# Fitting a nanobody to the helical face of HspR

Heat shock protein HspR, from Actinomycetes, posed a problem of mixed chemistry. On this mostly helical site, methionine, leucine and alanine lay among arginines and acidic residues, so a nanobody had to meet greasy surface and both kinds of charge within a small area.

The target sequence was: MVPDQNRSATLGGGADKFDDEHYPAYTMGRAADMLGTSQNFLRSLDEAGLIEPQRSAGGHRRYSRYQLRIAARVRELVDQGTPVGAACRIVSLEDQLHEARQHRGTEPQHSD

The starting nanobody was: QVQLVESGGGMVQPGGSLRLSCAASGFTISSYNMAWVRRAPGKGPEWVSTIIGNSGSTYYADSVKGRFTISRDNAKNTLYLQMNSLKPEDTALYYCARAIMIDEDGRVVDMSYWGQGTQVTVSS

Structure prediction before any mutation:
Amino acid sequence: MVPDQNRSATLGGGADKFDDEHYPAYTMGRAADMLGTSQNFLRSLDEAGLIEPQRSAGGHRRYSRYQLRIAARVRELVDQGTPVGAACRIVSLEDQLHEARQHRGTEPQHSD
Amino acid sequence: QVQLVESGGGMVQPGGSLRLSCAASGFTISSYNMAWVRRAPGKGPEWVSTIIGNSGSTYYADSVKGRFTISRDNAKNTLYLQMNSLKPEDTALYYCARAIMIDEDGRVVDMSYWGQGTQVTVSS
């Protein structure tokens, strides 16, 4: 039986409770290494408007872990032959759909 | 279709060596971060080692540093783990994995594919 492919890496699960995945921690070069992609690929996502990295005090782009997950999703589509622009639109729509499901599931204005 | 097939496991004495192989098909291994993850009896999965797709830089869990070496042969599309100075605590089912993302220490955060694993047993 192959391992469960729907699971995230199980090794870091406990740390996620206090990590801010939106914190802009990673340079473009570091982000590319963490994804196994090129800096040009990351730049193309910025040009497509899908990922808008924050800038450090020195003006350098910084990526969050959340943005790396979005980039990873685009990478999968591009590797399957989807042009990067179309892949960005698909992932943007997926992200919007996920957000819309959360609002529908939480009922009007309540949270828990 | 992505497939990863691990091999090279077996039974060895403490202090011995084994070399694990992972034959990849359906993708080019140098285009991804690749990793070894192991599952010891009664424990959850433990990250072992990562090789960065573009740069070939390597990372290791503290428990295996200096004893294990990750490598790859891009022409054969095959990932390797050379395991030296094996200890009983290295006994585990070893999986080859294609990572979606790693952290700054090289640990796998998300992975998309892994094989069925190859058993390594270290005992006298």
């Amino acid at each position: 039986m192959v391992p469960d492919q729907n699971r995230s890496a199980t090794l870091g699960g406990g740390a996620d409770k206090f990590d801010d995945e939106h914190y802009p921690a990673y340079t473009m070069g570091r982000a590319a290494d963490m994804l196994g992609t090129s800096q040009n690929f990351l730049r193309s996502l910025d040009e497509a408007g899908l990922i808008e990295p924050q800038r450090s005090a020195g003006g350098h782009r910084r990526y969050s872990r959340y943005q790396l997950r979005i980039a990873a999703r685009v990478r999968e589509l591009v590797d399957q032959g989807t042009p990067v622009g179309a892949a960005c639109r698909i992932v943007s729509l997926e992200d919007q759909l996920h957000e819309a499901r959360q609002h529908r599931g939480t009922e009007p204005q309540h949270s828990d | 279709q992505v497939q990863l097939v691990e091999s090279g496991g077996g039974m060895v004495q403490p202090g011995g060596s084994l070399r694990l192989s992972c034959a990849a098909s359906g993708f080019t291994i140098s285009s991804y971060n690749m990793a070894w993850v192991r599952r010891a009896p009664g424990k959850g999965p433990e990250w072992v080692s990562t090789i960065i797709g573009n740069s070939g830089s390597t990372y290791y869990a503290d428990s295996v540093k200096g004893r294990f070496t990750i490598s790859r042969d891009n022409a054969k599309n095959t990932l390797y783990l050379q395991m030296n100075s094996l200890k009983p605590e290295d006994t585990a089912l070893y999986y080859c994995a294609r990572a979606i993302m790693i952290d700054e220490d090289g640990r796998v955060v998300d992975m998309s594919y892994w094989g069925q694993g190859t058993q390594v047993t270290v005992s006298s």

Every structure here was predicted, and every reported effect came from a computed assessment of the interface rather than a measurement. Residues are numbered sequentially along each chain, not by an antibody scheme.

At the outset, the nanobody's first binding loop, CDR1, reached the target's Asp33, Met34, Arg75 and Asp79, while CDR2 met its Arg30, Asp33 and Thr37. CDR3 lay across a surface that included its Tyr26, Met34, Leu68 and Arg69. Each candidate was made from, and compared with, the best design so far, called the parent sequence.

## CDR3 between the target's helices and its N-terminal stretch

With Ser31Gly in CDR1 and Asp110Glu in CDR3, affinity for the target was predicted to stay put. Position 31 hydrogen-bonded to the target's Arg75 through its backbone, which glycine could also do. The longer acid at 110 exchanged a salt bridge with the target's Arg69 for packing and a hydrogen bond at Ser8, while the binder's Asn33 lost its bond to the target's Met34 backbone. Neither substitution was kept.

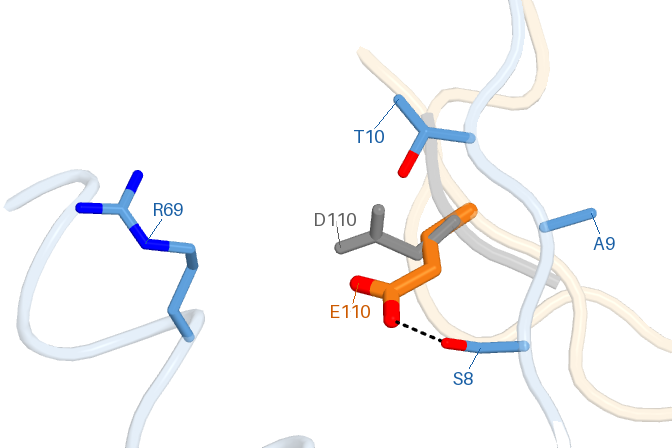
Asp110Glu is shown with the old side chain in gray, the new one in orange, and the target's Ser8, Ala9, Thr10 and Arg69 in blue. Throughout, dashed lines are the polar contacts of just the one model drawn; a bond that most other predictions lack is treated as absent in the text.

For Met111Ile in CDR3, the predicted binding outlook was neutral. Methionine had only grazed the target's Arg7 and Ala9, whereas isoleucine made a backbone-to-backbone hydrogen bond with Ala9 and rested against Leu11. These extra contacts brought no evident benefit, and the parent sequence stood.

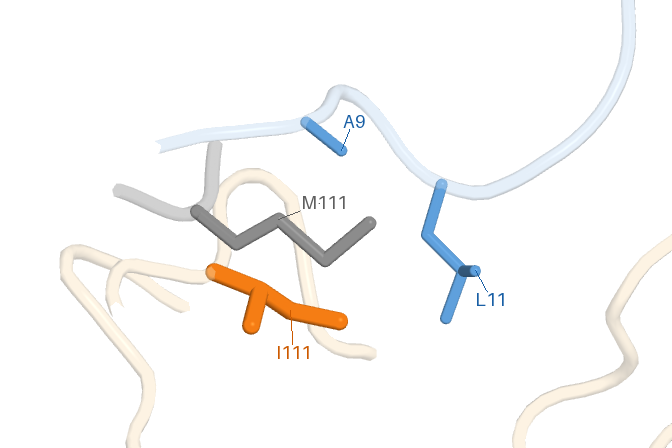
Met111Ile is shown beside the target's Ala9 and Leu11.

The Met101Tyr candidate was predicted to bind the target worse. This CDR3 methionine had lain against the target's Arg65, Leu68 and Arg69, and tyrosine kept the arginines but lost the leucine. A broad, rigid ring may have been unable to reach nonpolar surface open to a slimmer chain. Methionine stayed.

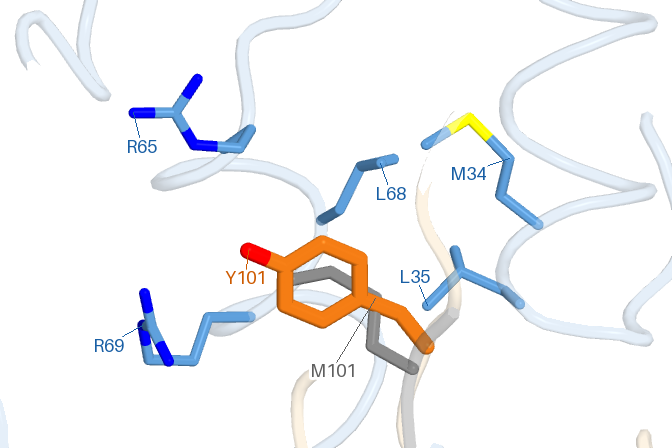
Met101Tyr is shown among the target's Met34, Leu35, Arg65, Leu68 and Arg69.

Asp110Arg improved predicted affinity over the parent sequence. Aspartate had paired with the target's Arg69, while arginine formed a salt bridge with Glu76 and leaned on Ser8. The binder's Ile100 also gained contact with the target's Ala72. Reversing a charge can work where a surface offers both signs, and the long basic side chain apparently found a more favorable partner. Arg110 was carried forward.

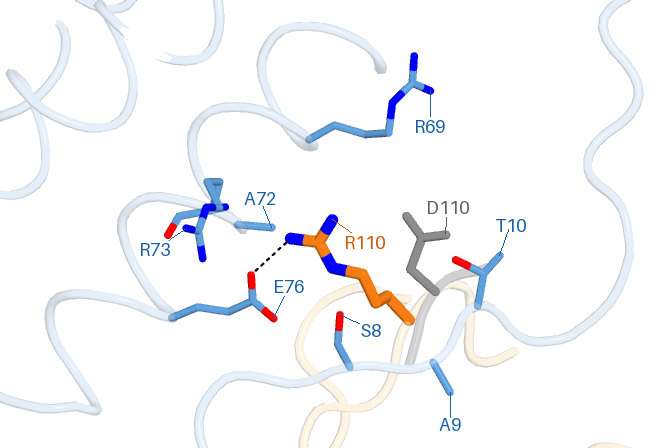
Asp110Arg is shown with the target's Ser8, Arg69, Ala72, Arg73 and Glu76.

With Arg110Pro, affinity was expected to fall sharply. The candidate could not be placed reliably on the target, so its contacts were unknown. Proline cannot replace arginine's salt bridge to the target's Glu76, and its ring restricts the backbone, which may also have distorted CDR3. Arginine was retained.

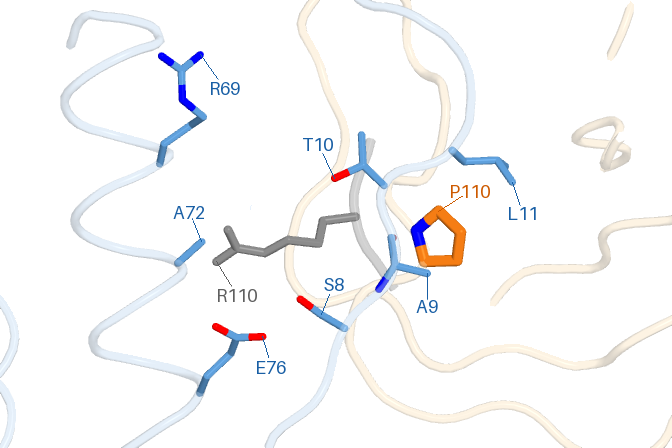
Arg110Pro is laid onto the parent's pose near the target's Ser8, Arg69 and Glu76.

## Around the target's Met34 and Arg30

The modelled binding outlook for Ile102Leu with Met111Leu, both in CDR3, was about unchanged. Like isoleucine, Leu102 nestled against the target's Met34 and shared a backbone hydrogen bond with it. Leu111 preserved the backbone bond that methionine now made to the target's Ala9, adding packing on Ala9 and Leu11. These conservative swaps seemed tolerated, but were not adopted.

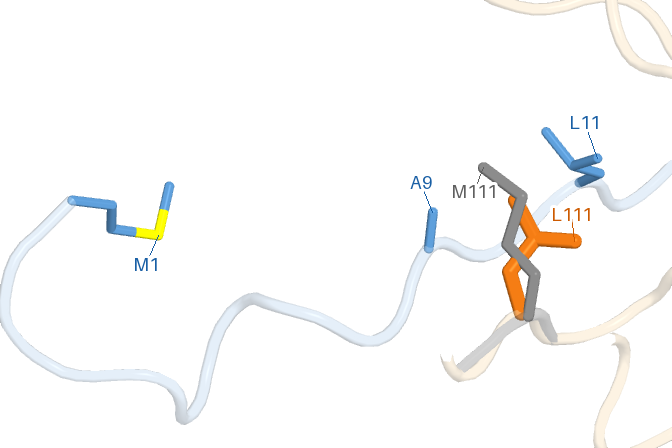
Met111Leu is shown with the target's Met1, Ala9 and Leu11.

The Ile102Asp candidate was predicted to bind far worse. It yielded no trustworthy arrangement of the complex, leaving only the old contacts to reason from. Isoleucine had covered the target's Met34, and a carboxylate there would probably shed water without finding a compensating partner. The parent sequence kept isoleucine.

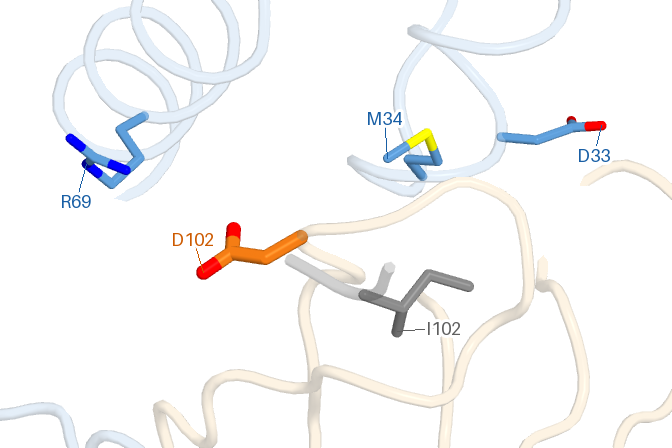
Ile102Asp is laid onto the parent's pose beside the target's Asp33, Met34 and Arg69.

Glu104Asp with Arg110Ser diminished computed affinity relative to the parent sequence. In CDR3, the shorter acid at 104 lost a hydrogen bond to the target's Tyr26, though it kept its backbone bond to Arg30 and added a salt bridge there. Ser110 gave up the target's Glu76 and Ser8 and merely brushed Ala9, Thr10 and Leu11. Either substitution could have been responsible, and both were dropped.

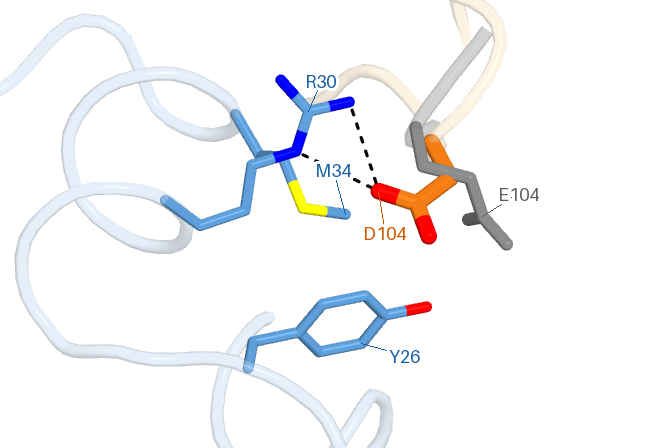
Glu104Asp is shown with the target's Tyr26, Arg30 and Met34.

## Facing the target's Arg75 and Asp79

With Tyr32Trp and Arg110Thr together, affinity was predicted to decrease. In CDR1, tryptophan still lay against the target's Arg75 and Asp79 but lacked tyrosine's hydrogen bond to Asp79. Thr110, short and uncharged, lost the bridge to the target's Glu76, and the binder's Asn54 lost its bond to the target's Thr37 backbone. This candidate alone could not separate the effects, and it was set aside.

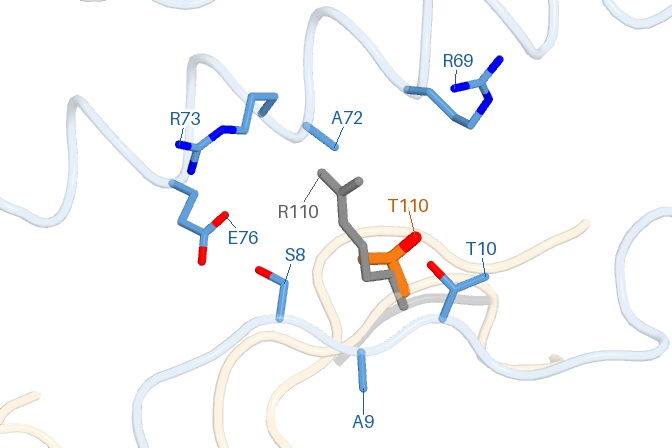
Arg110Thr is shown near the target's Ser8, Ala9, Thr10 and Glu76.

For Ser31Gly alone, the computed binding outlook was neutral. This time the backbone hydrogen bond to the target's Arg75 disappeared, leaving glycine in faint contact with Gly36 and Arg75. Neither that bond nor the serine side chain seemed to contribute much. The parent sequence was unchanged.

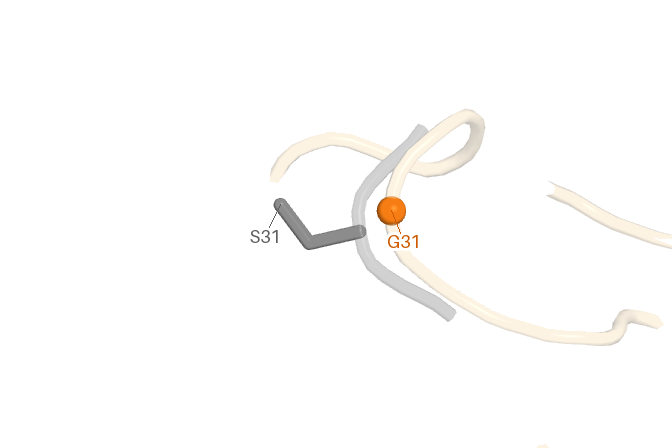
Ser31Gly is shown with no target residue close enough to be drawn.

The Arg98Asp candidate was expected to bind the target much more weakly. At the base of CDR3, arginine had formed a salt bridge with the target's Asp79. Aspartate paired with Arg75 instead, but brought a negative charge close to Asp79, and the binder's Tyr32 lost its hydrogen bond to that residue. Repulsion plausibly outweighed both the new bridge and added packing by the binder's Asn33, Met111 and Ser112. Arg98 stayed.

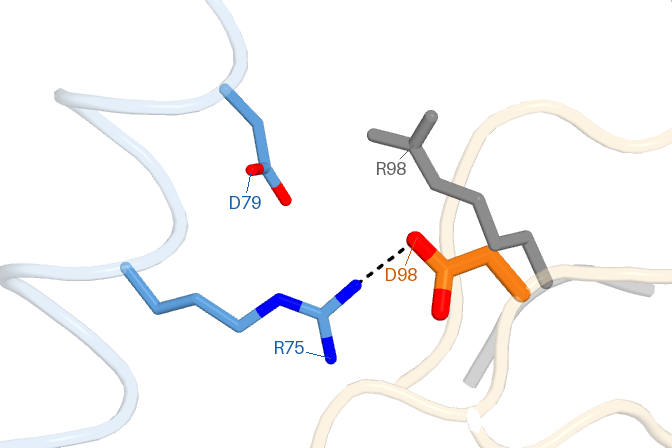
Arg98Asp is shown with the target's Arg75 and Asp79.

## CDR3 beside the target's Tyr26 and Met34

Glu104Arg left predicted affinity below that of the parent sequence. Arginine still hydrogen-bonded to the target's Tyr26, but the backbone bond to Arg30 was gone. A positive side chain may have sat less comfortably near that target arginine and shifted the loop. The substitution was not kept.

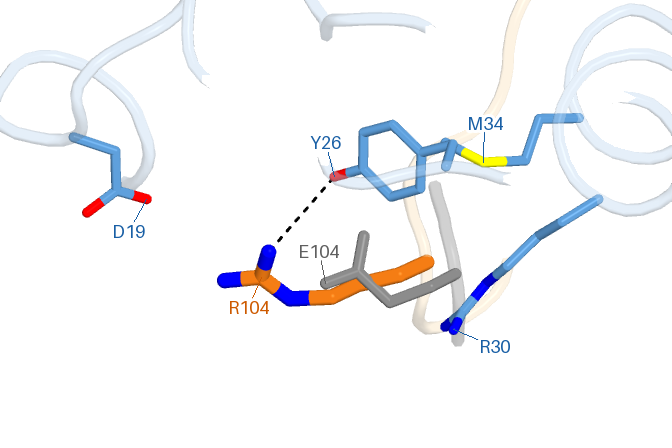
Glu104Arg is shown with the target's Asp19, Tyr26, Arg30 and Met34.

With Glu104Leu, affinity was predicted to drop steeply. No dependable pose emerged to explain why. Leucine's side chain cannot hydrogen-bond to the target's Tyr26, a contact that both glutamate and arginine had made, so the position probably called for a polar group. Glutamate remained.

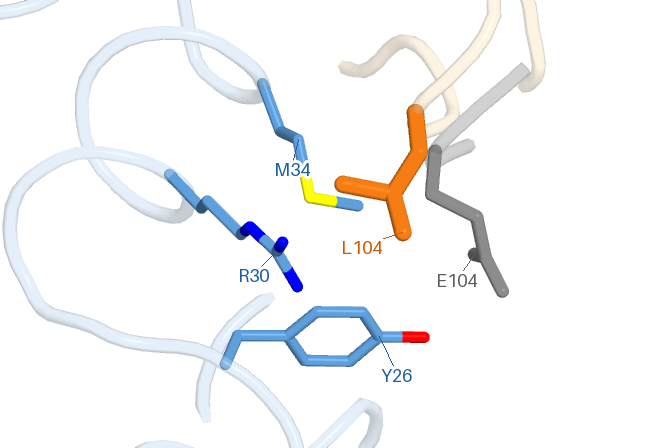
Glu104Leu is shown beside the target's Tyr26, Arg30 and Met34.

The predicted binding outlook for Ile102Phe was strongly negative. Its placement was also too uncertain for contacts to be read. Since isoleucine and leucine had both fitted against the target's Met34, the aromatic ring may have been too bulky to allow the backbone hydrogen bond there. Hydrophobicity alone seemed insufficient, and isoleucine was retained.

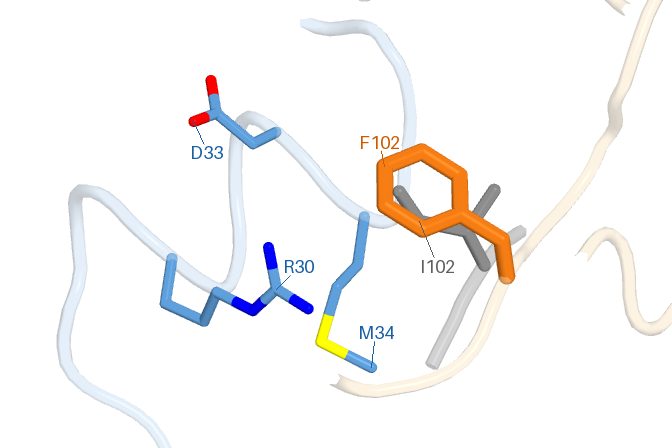
Ile102Phe is shown with the target's Arg30, Asp33 and Met34.

## Along the target's helical surface from Leu68 to Asp79

The candidate carrying only Tyr32Trp was predicted to bind about as well as the parent sequence. Tryptophan maintained the packing against the target's Arg75 and Asp79 without the hydrogen bond, suggesting that an aromatic face was enough. This also pointed to Arg110Thr as the likelier cause of the decline when the two were combined. Tyrosine stayed.

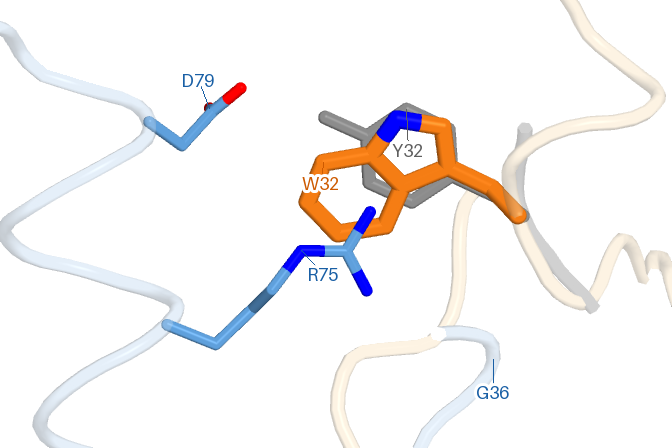
Tyr32Trp is shown with the target's Gly36, Arg75 and Asp79.

Ser55Thr in CDR2 with Ile100Val in CDR3 raised modelled affinity above that of the parent sequence. Serine had made no lasting contact, and threonine only skimmed the target's Asp33, but the neighboring binder residue Asn54 gained hydrogen bonds to Asp33 and to the target's Ala32 backbone. Valine, although smaller than isoleucine, touched the target's Glu76 as well as Ala72, and the binder's Met111 settled against the target's Leu11. The loops may have seated more closely, though neither substitution was tested alone. Both were carried forward.

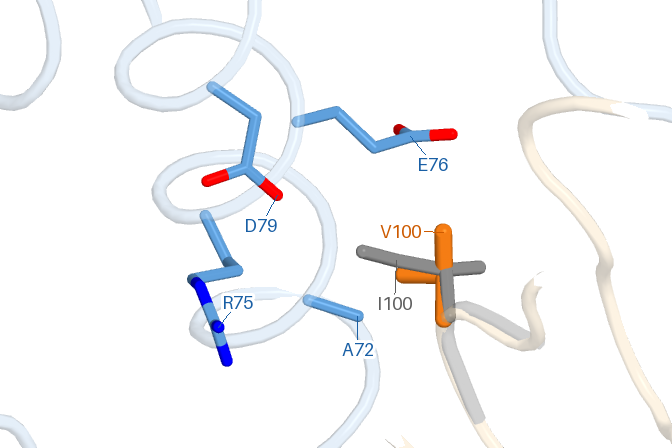
Ile100Val is shown with the target's Ala72, Arg75, Glu76 and Asp79.

With Arg98Thr, affinity was expected to hold steady. Threonine made no persistent contact, so the salt bridge to the target's Asp79 vanished, and the binder's Val100 lost touch with the target's Ala72. The bridge thus appeared dispensable, and the earlier penalty for aspartate more likely came from introducing a negative charge. The parent sequence kept arginine.

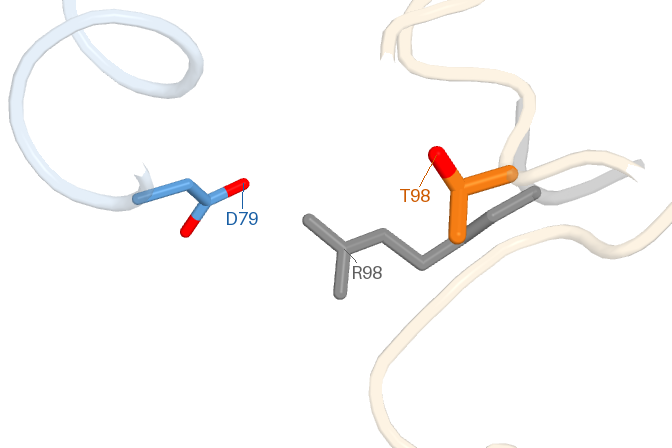
Arg98Thr is shown beside the target's Asp79.

For Met101Glu with Val108Ile, both in CDR3, the computed binding outlook was far poorer. Methionine had been resting on the target's Leu35, Leu68 and Arg69, whereas glutamate made only glancing contacts. Ile108 met the target's Leu11 as valine had, but the binder's Val109 lost its backbone bond to Leu11, and the binder's Met111 lost its hold on the target's Ala9 and Leu11. A charge facing the leucines was a plausible cause, although disruption from Ile108 could not be excluded. Neither was kept.

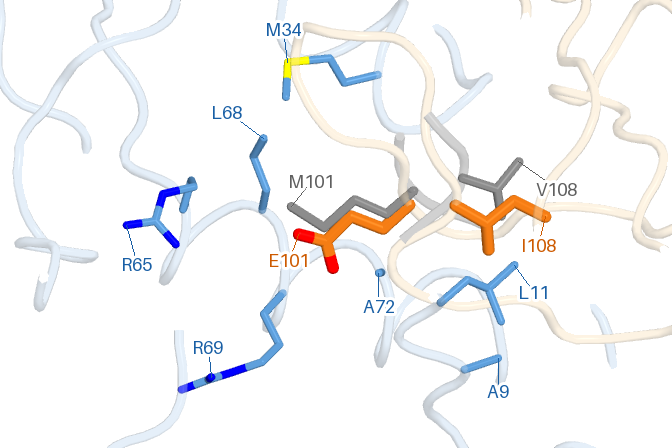
Met101Glu and Val108Ile are shown with the target's Ala9, Leu11, Met34, Leu68 and Arg69.

The Met101Leu candidate was predicted to bind the target better. Leucine preserved the contacts with the target's Leu35, Leu68 and Arg69 and added Met34 and Ala72. The binder's Val100 and Arg110 also gained packing against the target's Arg75 and Glu76, respectively. A compact, branched hydrocarbon seemed to fit this patch better than flexible methionine, bulky tyrosine or charged glutamate. Leu101 was adopted.

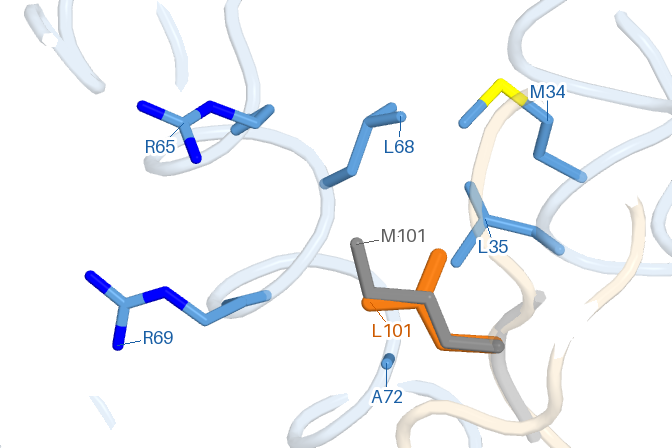
Met101Leu is shown among the target's Met34, Leu35, Leu68, Arg69 and Ala72.

## The interface as a whole

The best design combined Ser55Thr, Ile100Val, Met101Leu and Asp110Arg. It was predicted to bind far better than the starting nanobody, with moderate confidence in the modelled interface.

Its sequence was: QVQLVESGGGMVQPGGSLRLSCAASGFTISSYNMAWVRRAPGKGPEWVSTIIGNTGSTYYADSVKGRFTISRDNAKNTLYLQMNSLKPEDTALYYCARAVLIDEDGRVVRMSYWGQGTQVTVSS

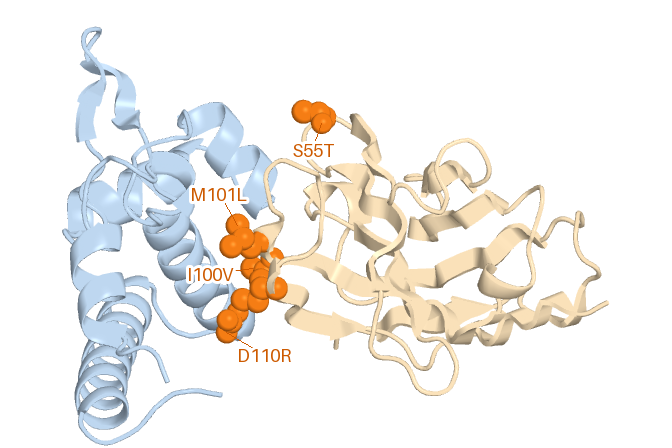
The whole complex is shown with the target in pale blue, the binder in pale orange, and the side chains that differ from the start as orange spheres.

The predictions favored a binder with an aliphatic center in CDR3. That meant leucine at 101 against the target's Met34, Leu35, Leu68 and Ala72, and isoleucine or leucine at 102, bonded to the target's Met34 backbone. Valine at 100 and threonine at 55 were favored as a pair.

Around that center, they favored arginine at 110 to reach the target's Glu76, and glutamate at 104 beside its Tyr26 and Arg30. Either tyrosine or tryptophan served at 32, while the binder's Asn33, Ile52, Asn54 and Tyr59 made contacts that were never tested by substitution. The changes tried at 31 and 111 made little difference.

The predictions argued against aromatic bulk at 101 or 102, an acid at 98 or 102 and probably at 101, and leucine or arginine at 104. They also disfavored trading the binder's Arg110 for proline or, less certainly, for a short polar side chain.